# Side-chain replacements in a minibinder against a Pseudomonas PAAR protein

The target is a zinc-binding Pro-Ala-Ala-Arg (PAAR) domain-containing protein from Pseudomonas.

Target sequence: MTYVVREGDSTTTGGVVLSASGSHMWEDRRLARMGDPVWCELCAQVGFIAQGNPTFIDELVAVATHGQAVRCGCADGTHHLIASQDQLQADMEATIDIPKDMAEKARKRAKHMTRARRKSHEPLA

Starting binder sequence: SLEELKAEVLSIIKEFSRLIEKAEKHSKSEEVKEAARFLKAAQKQLAKEAKEAMKSGDEEKLRILRRIAMRYFREFKEFIRRNQ

The two are predicted to dock like this:
């Protein structure tokens, strides 16, 4: 499917797109792009959008569309994006995997966010 | 014509690929080099889609790919100019 994914969209593991880096909004929510952080409820980690649609590039980064993969602590093929809208679309179905240098930056950010989230939820002794 | 459309798509994909390679190898800007590495992956997939569309004679897909490649080529040229 070619439906654009946005900030706050759900995922197949009960997660949510935490922050979207797109330069545009659609109906008041930013377009999500490769590398953006995604909460994974199943493995209780922040992951990142690991795929994008090369037929919709926003400020030189591919926008994410429905069904594209999230990389988190779960096995490959477990975690996918769910678009919440059916109007804004990429021009055709196409997928690229996140380049290695972008993935490393995204992984570091996601790891930091996971650690910060866990610290804020730890009870005081 | 279909043959003219195929030639236009090939031409723009080649020009885009050449620009990406030049930018990745020779730019003084790290932002431009990072963009080129991303666009290399994107251009590789767009070229694959174009090859398949040419083999099947899919004119609609070729027109989409021509528009996309032209847009990104122009956008990347402008990005390079801004970040020299």
């Amino acid at each position: 499917m070619t439906y654009v994914v946005r900030e706050g969209d759900s995922t197949t593991t009960g997660g949510v797109v935490l922050s979207a880096s797109g330069s545009h909004m659609w109906e008041d929510r930013r377009l999500a792009r490769m590398g953006d952080p995604v909460w994974c409820e199943l493995c209780a980690q922040v992951g990142f959008i690991a795929q994008g649609n090369p037929t919709f590039i926003d400020e030189l980064v591919a926008v994410a569309t429905h069904g594209q993969a999230v990389r988190c602590g779960c096995a490959d093929g477990t975690h996918h994006l769910i678009a919440s809208q059916d109007q804004l679309q990429a021009d055709m179905e196409a997928t690229i995997d996140i380049p290695k240098d972008m993935a490393e930056k995204a992984r570091k950010r996601a790891k930091h966010m996971t650690r910060a989230r866990r610290k804020s939820h730890e009870p005081l002794a | 014509s279909l043959e003219e459309l195929k030639a236009e798509v090939l031409s723009i994909i080649k020009e885009f690929s050449r620009l990406i390679e030049k930018a990745e190898k020779h730019s003084k800007s790290e932002e431009v080099k990072e963009a080129a590495r991303f666009l290399k992956a994107a251009q590789k997939q767009l070229a694959k889609e174009a090859k398949e569309a040419m083999k099947s004679g899919d004119e609609e897909k070729l027109r989409i790919l021509r528009r996309i490649a032209m847009r990104y080529f122009r956008e990347f040229k402008e990005f390079i100019r801004r970040n020299q």

All structures are generated by a model, and their effects on binding are computed, not measured.

Mutant 1. Changing the binder's glutamate 34 to aspartate, leucine 46 to isoleucine and arginine 71 to serine is predicted to diminish binding. Asp34 keeps the salt bridge to target Lys105 but lies near the like-charged Asp101. Ile46 only grazes target Pro54, and Ser71 gives up the salt bridge to target Asp91. Any of these could contribute, and the starting design remains the parent.

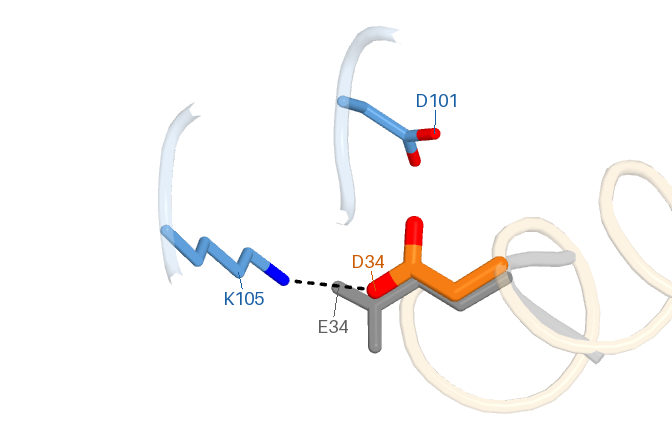
Glutamate 34 to aspartate beside target Asp101 and Lys105, with the old side chain gray, the new one orange and target residues blue. Only one of the repeated predictions is pictured each time, with dashes for its possible hydrogen bonds; a bond that most other predictions lack is treated as absent in the text.

Mutant 2. Alanine 42 to isoleucine, in the second helix, is computed to be favorable. Alanine scarcely reaches target Pro54, Ile57 and Ile96, whereas isoleucine rests against Pro54, probably filling spare nonpolar space. Binder Leu39 also gains contact with target Leu60, although Phe38 leaves target Ile57. This mutant becomes the parent.

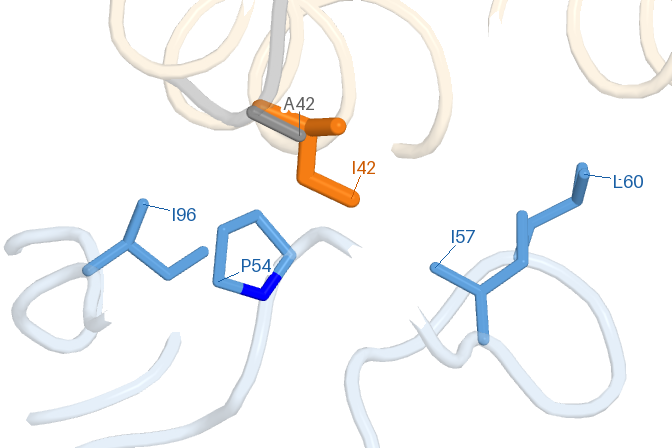
Alanine 42 to isoleucine, with target Pro54, Ile57, Leu60 and Ile96.

Mutant 3. With glutamate 34 to serine, the binder is less likely to bind, by the model. The short, neutral side chain loses the salt bridge to target Lys105 and finds no lasting substitute.

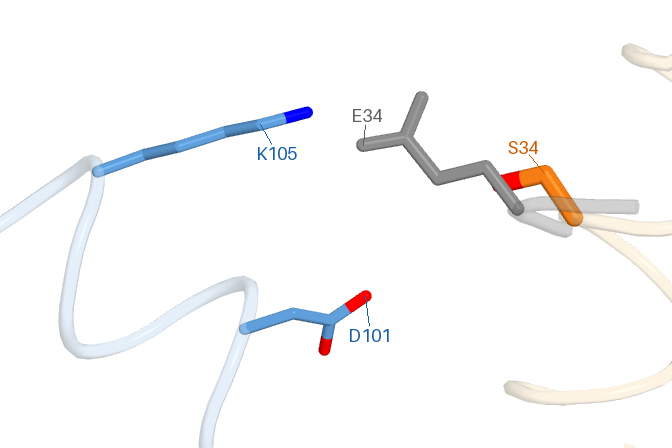
Glutamate 34 to serine, with target Asp101 and Lys105.

Mutant 4. Phenylalanine 38 to asparagine, alanine 41 to methionine and leucine 46 to alanine together have a strongly negative predicted effect. Phe38 covers a broad patch of target Met34, Leu60, Val61, Ala62, Ile96, Pro99 and Met102, of which polar Asn38 retains only Met102. Met41 and Ala46 offer little contact, and binder Tyr72 loses hydrogen bonds to the target backbone. Uncovering the nonpolar patch is a plausible cost, though it is not tested alone.

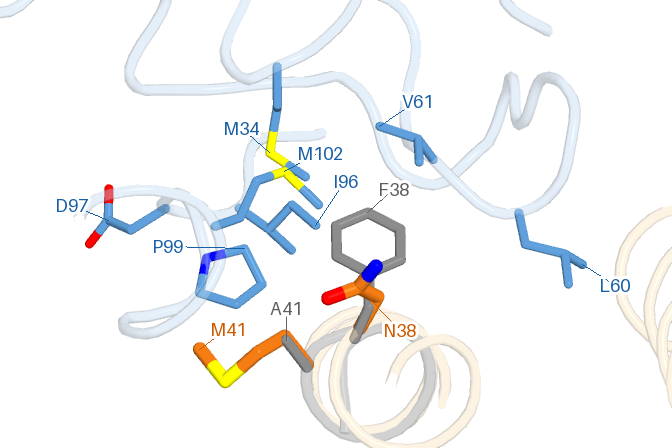
Phenylalanine 38 to asparagine and alanine 41 to methionine, with target Met34, Leu60, Val61, Ile96, Asp97, Pro99 and Met102.

Mutant 5. Glutamate 75 to aspartate, in the third helix, is predicted to bind much worse. Both acids merely brush target Ile57 and Leu60, so local contacts do not explain the result. Elsewhere, binder Phe38 leaves target Leu60 and Ala62, and Tyr72 loses its hydrogen bond to the target's Thr55 backbone.

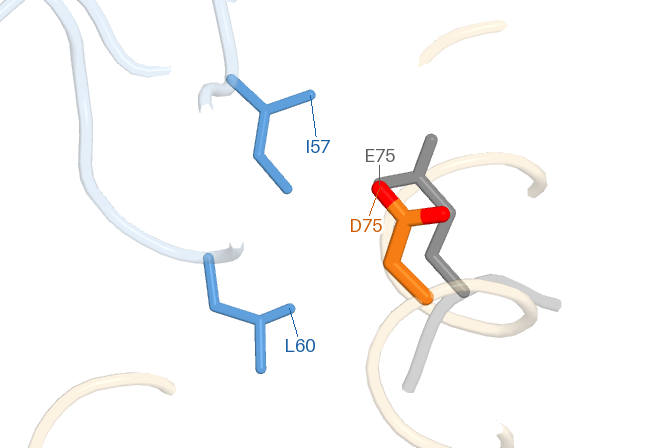
Glutamate 75 to aspartate, with target Ile57 and Leu60.

Mutant 6. Isoleucine 64 to lysine is computed to be unfavorable. Isoleucine lies against target Asp91, while lysine hydrogen-bonds to that residue's backbone and touches target Met92. Binder Glu49 meanwhile loses Met92. The new bond may not repay the cost of drawing a charged group out of water.

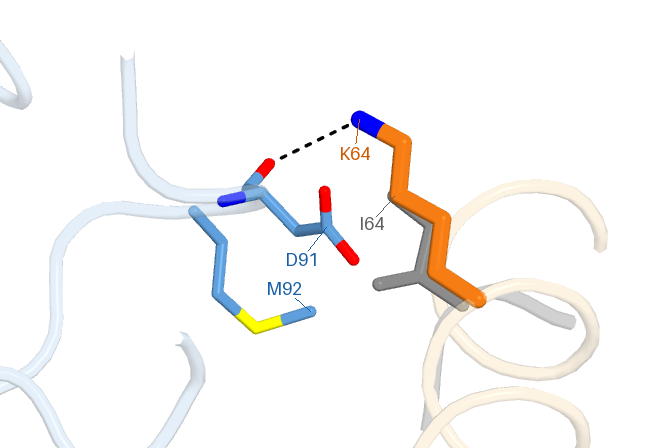
Isoleucine 64 to lysine, with target Asp91 and Met92.

Mutant 7. For glutamate 34 to asparagine, the predicted effect is negative. Like serine alone, the neutral amide forfeits the salt bridge to target Lys105 without gaining a partner. Added contact between binder Ile42 and target Ile57 apparently does not compensate.

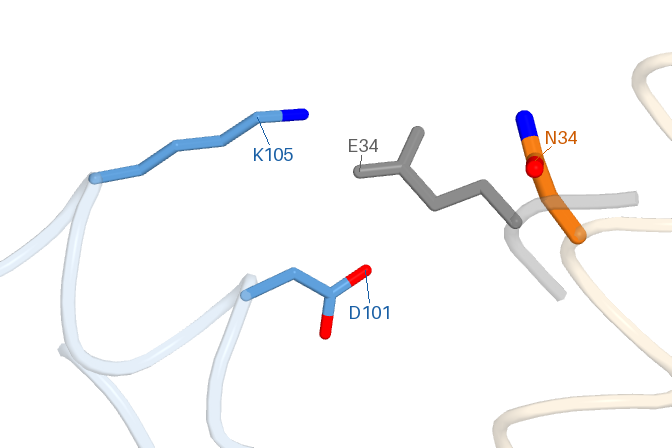
Glutamate 34 to asparagine, with target Asp101 and Lys105.

Mutant 8. Pairing glutamate 34 to serine with leucine 39 to histidine is predicted to diminish binding. Ser34 again has no stable partner, and His39 meets target Leu60 more lightly than leucine does. Binder Arg37 also loses its salt bridge to target Asp101, while Phe38 trades target Met34 and Ala62 for Ile57.

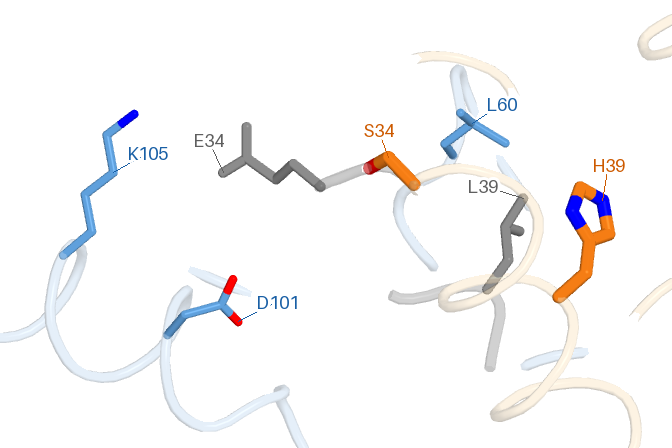
Leucine 39 to histidine and glutamate 34 to serine, with target Leu60, Asp101 and Lys105.

Mutant 9. Glutamate 75 to phenylalanine makes the binder far less likely to bind, by the model. The ring settles on target Ile57, but the binder shifts, breaking the salt bridges to target Lys105 and Asp101 and parting Phe38 from target Met34. One local gain seems to come at the expense of the wider fit.

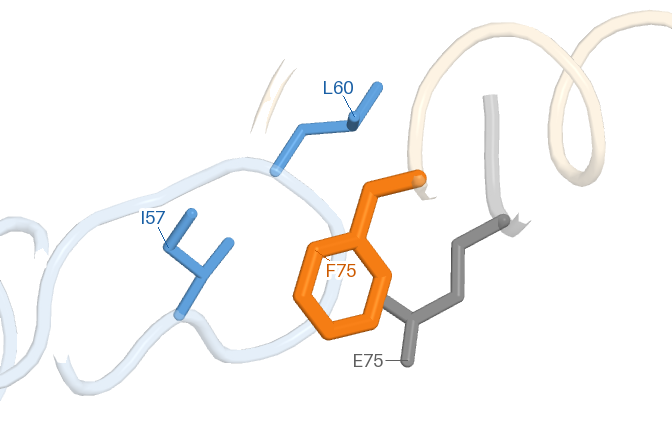
Glutamate 75 to phenylalanine, with target Ile57 and Leu60.

Mutant 10. Arginine 37 to tyrosine is computed to be highly unfavorable. Tyrosine reaches target Met102 but cannot replace the salt bridge to Asp101, and neighboring Phe38 loses target Leu60, Val61 and Ala62. The charge pair may help seat the second helix on this patch.

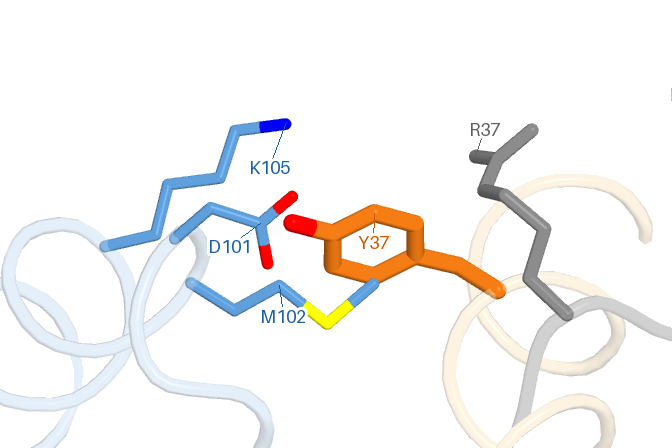
Arginine 37 to tyrosine, with target Asp101, Met102 and Lys105.

Mutant 11. Combining isoleucine 64 to lysine, isoleucine 68 to phenylalanine and tyrosine 72 to isoleucine is predicted to diminish binding sharply. The model finds no reliable arrangement, so new contacts cannot be read. In the parent, the isoleucines cover target Thr55 and Asp91, and Tyr72 hydrogen-bonds to the target backbone from Pro54 to Ile57. An isoleucine side chain cannot make such bonds, but the blame cannot be apportioned.

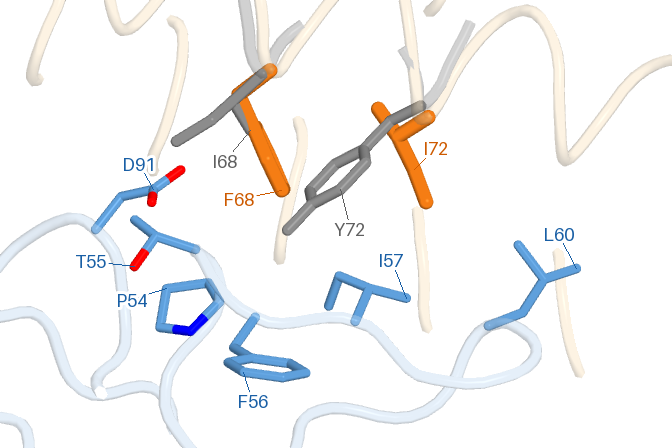
Tyrosine 72 to isoleucine and isoleucine 68 to phenylalanine, with target Pro54, Thr55, Phe56, Ile57, Leu60 and Asp91.

Mutant 12. A binder carrying arginine 67 to serine, isoleucine 68 to glutamate and glutamate 75 to proline is predicted to bind far worse. Its placement is too uncertain to assign contacts. The replacements remove a salt bridge to target Asp91, put an acid where isoleucine touches that aspartate, and insert a helix-breaking residue, any of which could be costly.

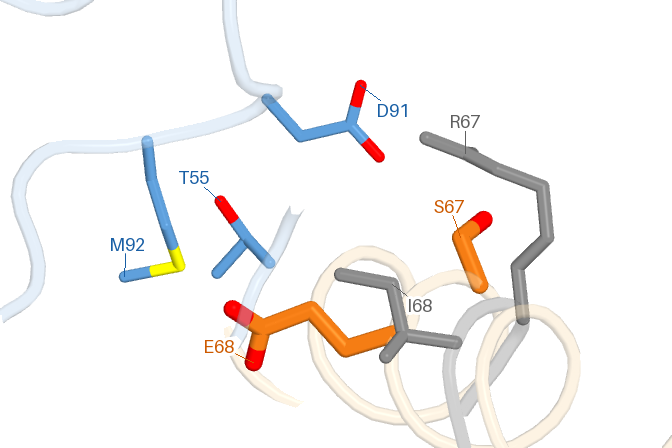
Isoleucine 68 to glutamate and arginine 67 to serine, with target Thr55, Asp91 and Met92.

Mutant 13. The predicted effect of phenylalanine 38 to tyrosine, glutamate 75 to lysine and phenylalanine 79 to glutamate is strongly negative. Tyr38 keeps much of the nonpolar patch and hydrogen-bonds to the target's Ala62 backbone. However, Lys75 and Glu79 both press charged side chains against target Leu60, probably a poor match. Binder Arg37 also loses target Asp101, and Tyr72 its bond to target Thr55.

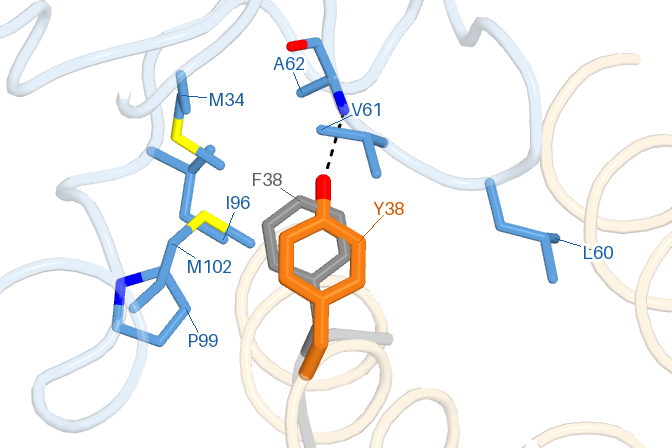
Phenylalanine 38 to tyrosine, with target Met34, Leu60, Val61, Ala62, Ile96, Pro99 and Met102.

Mutant 14. Leucine 46 to isoleucine, leucine 65 to phenylalanine and isoleucine 68 to methionine are jointly computed to be very unfavorable. The binder moves: Ile46 has no lasting contact, position 65 leaves target Met92, and position 68 exchanges target Thr55 and Asp91 for Pro54. Arg37 and Phe38 lose contacts too. All three replacements stay nonpolar, suggesting that shape matters here.

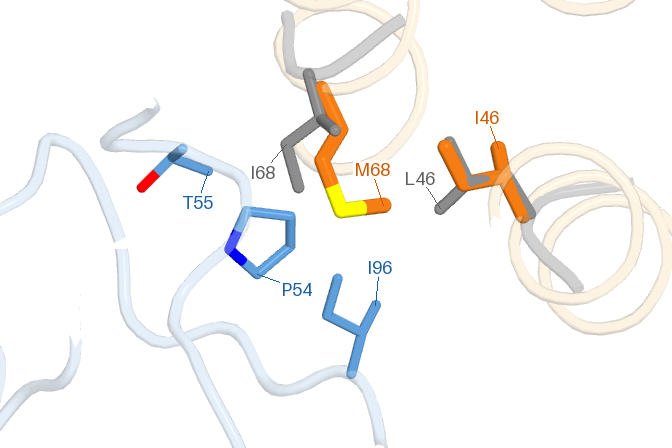
Isoleucine 68 to methionine and leucine 46 to isoleucine, with the old binder laid onto the new pose beside target Pro54, Thr55 and Ile96.

Mutant 15. Glutamate 34 to serine, phenylalanine 38 to leucine and leucine 39 to histidine together are predicted to boost binding. Ser34 hydrogen-bonds to target Asp101 in place of the bridge to Lys105, and His39 rests on target Leu60. Leu38 covers less than phenylalanine, keeping target Val61, Pro99 and Met102. Since only Leu38 separates this design from mutant 8, it makes the difference in this background, perhaps by letting its neighbors settle closer. This mutant becomes the parent.

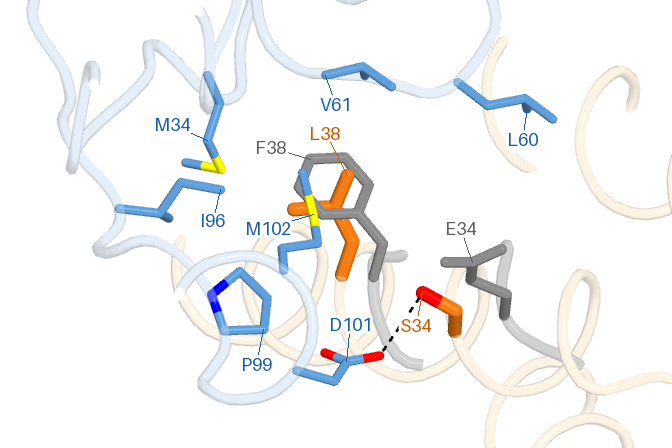
Phenylalanine 38 to leucine and glutamate 34 to serine, with target Met34, Leu60, Val61, Ile96, Pro99, Asp101 and Met102.

Mutant 16. With glutamate 15 to leucine and alanine 35 to methionine, the design is predicted to bind worse. Position 15, in the first helix, stays clear of the target. Met35 gains target Leu60 while binder Ile42 loses target Ile57, an exchange that does not clearly explain the decline.

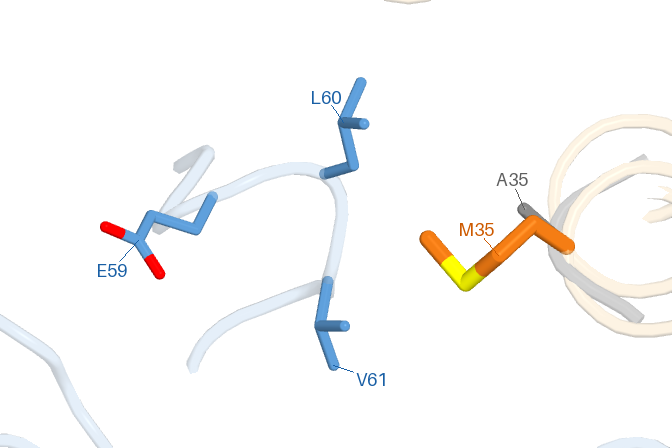
Alanine 35 to methionine, with target Glu59, Leu60 and Val61.

Mutant 17. Glutamate 49 to methionine and isoleucine 68 to leucine make the binder more likely to bind, by the model. Glutamate only skims target Glu93 and Ala94, whereas methionine lies against Met92 and Ala94, a better chemical match. Leu68 preserves contact with target Thr55 and Asp91, and binder Leu38 gains target Met34 as Ile42 loses Ile96. Neither replacement is tested alone, and both pass into the new parent.

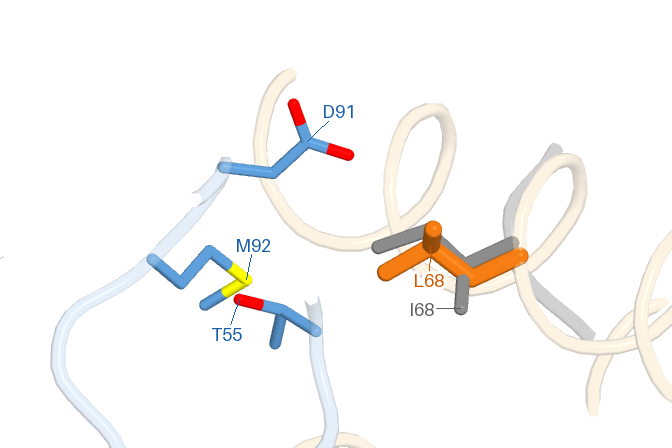
Isoleucine 68 to leucine, with target Thr55, Asp91 and Met92.

Mutant 18. Arginine 37 to lysine, isoleucine 42 to methionine and isoleucine 64 to histidine are predicted to diminish binding greatly. No dependable complex emerges, so the cause is unresolved. The replacements alter the salt bridge to target Asp101, the packing on Pro54 and Ile57, and the packing on Asp91 and Met92 all at once.

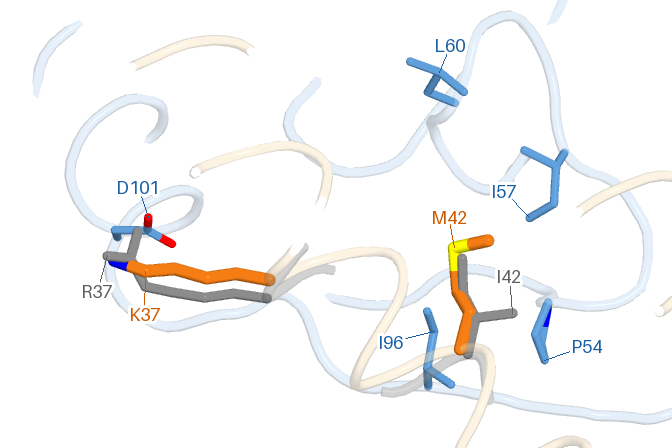
Isoleucine 42 to methionine and arginine 37 to lysine, with target Pro54, Ile57, Leu60, Ile96 and Asp101.

The best design is mutant 17, which carries Ser34, Leu38, His39, Ile42, Met49 and Leu68. It has a confidently modelled interface and is predicted to bind far better than the starting design.

Final binder sequence: SLEELKAEVLSIIKEFSRLIEKAEKHSKSEEVKSAARLHKAIQKQLAKMAKEAMKSGDEEKLRILRRLAMRYFREFKEFIRRNQ

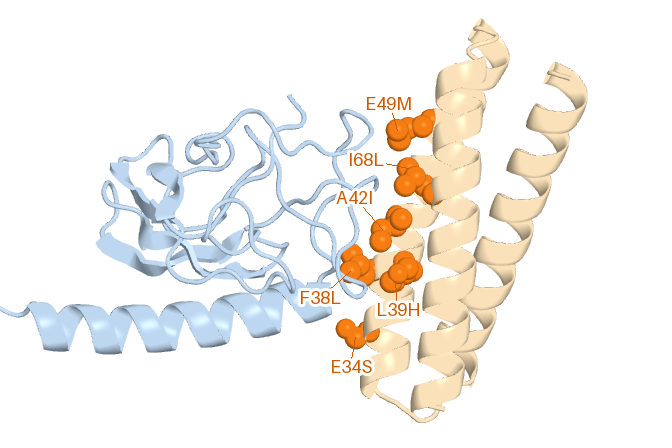
The final complex, with the target pale blue, the binder pale orange and side chains that differ from the start as orange spheres.

The predictions favor a largely nonpolar face on the binder's second and third helices. Leucine at 38 covers target Met34, Val61 and Pro99, and isoleucine at 42 covers Pro54 and Ile57. His39 and Phe79 meet target Leu60, while Met49, Ile64, Leu65 and Leu68 gather around target Asp91 and Met92. The favored polar anchors are Arg37, paired with target Asp101, and Tyr72, bonded to the target backbone at Pro54 and Thr55. Serine at 34 is favored only in company with Leu38 and His39; otherwise glutamate fares better.

The predictions argue against removing those anchors, putting a small polar residue at 38, or introducing charges at 64, 68 or 79, although most of these changes are seen only in combination. Glu75 is best left alone, since every mutant that replaces it is computed to bind much worse despite its slight contact with the target.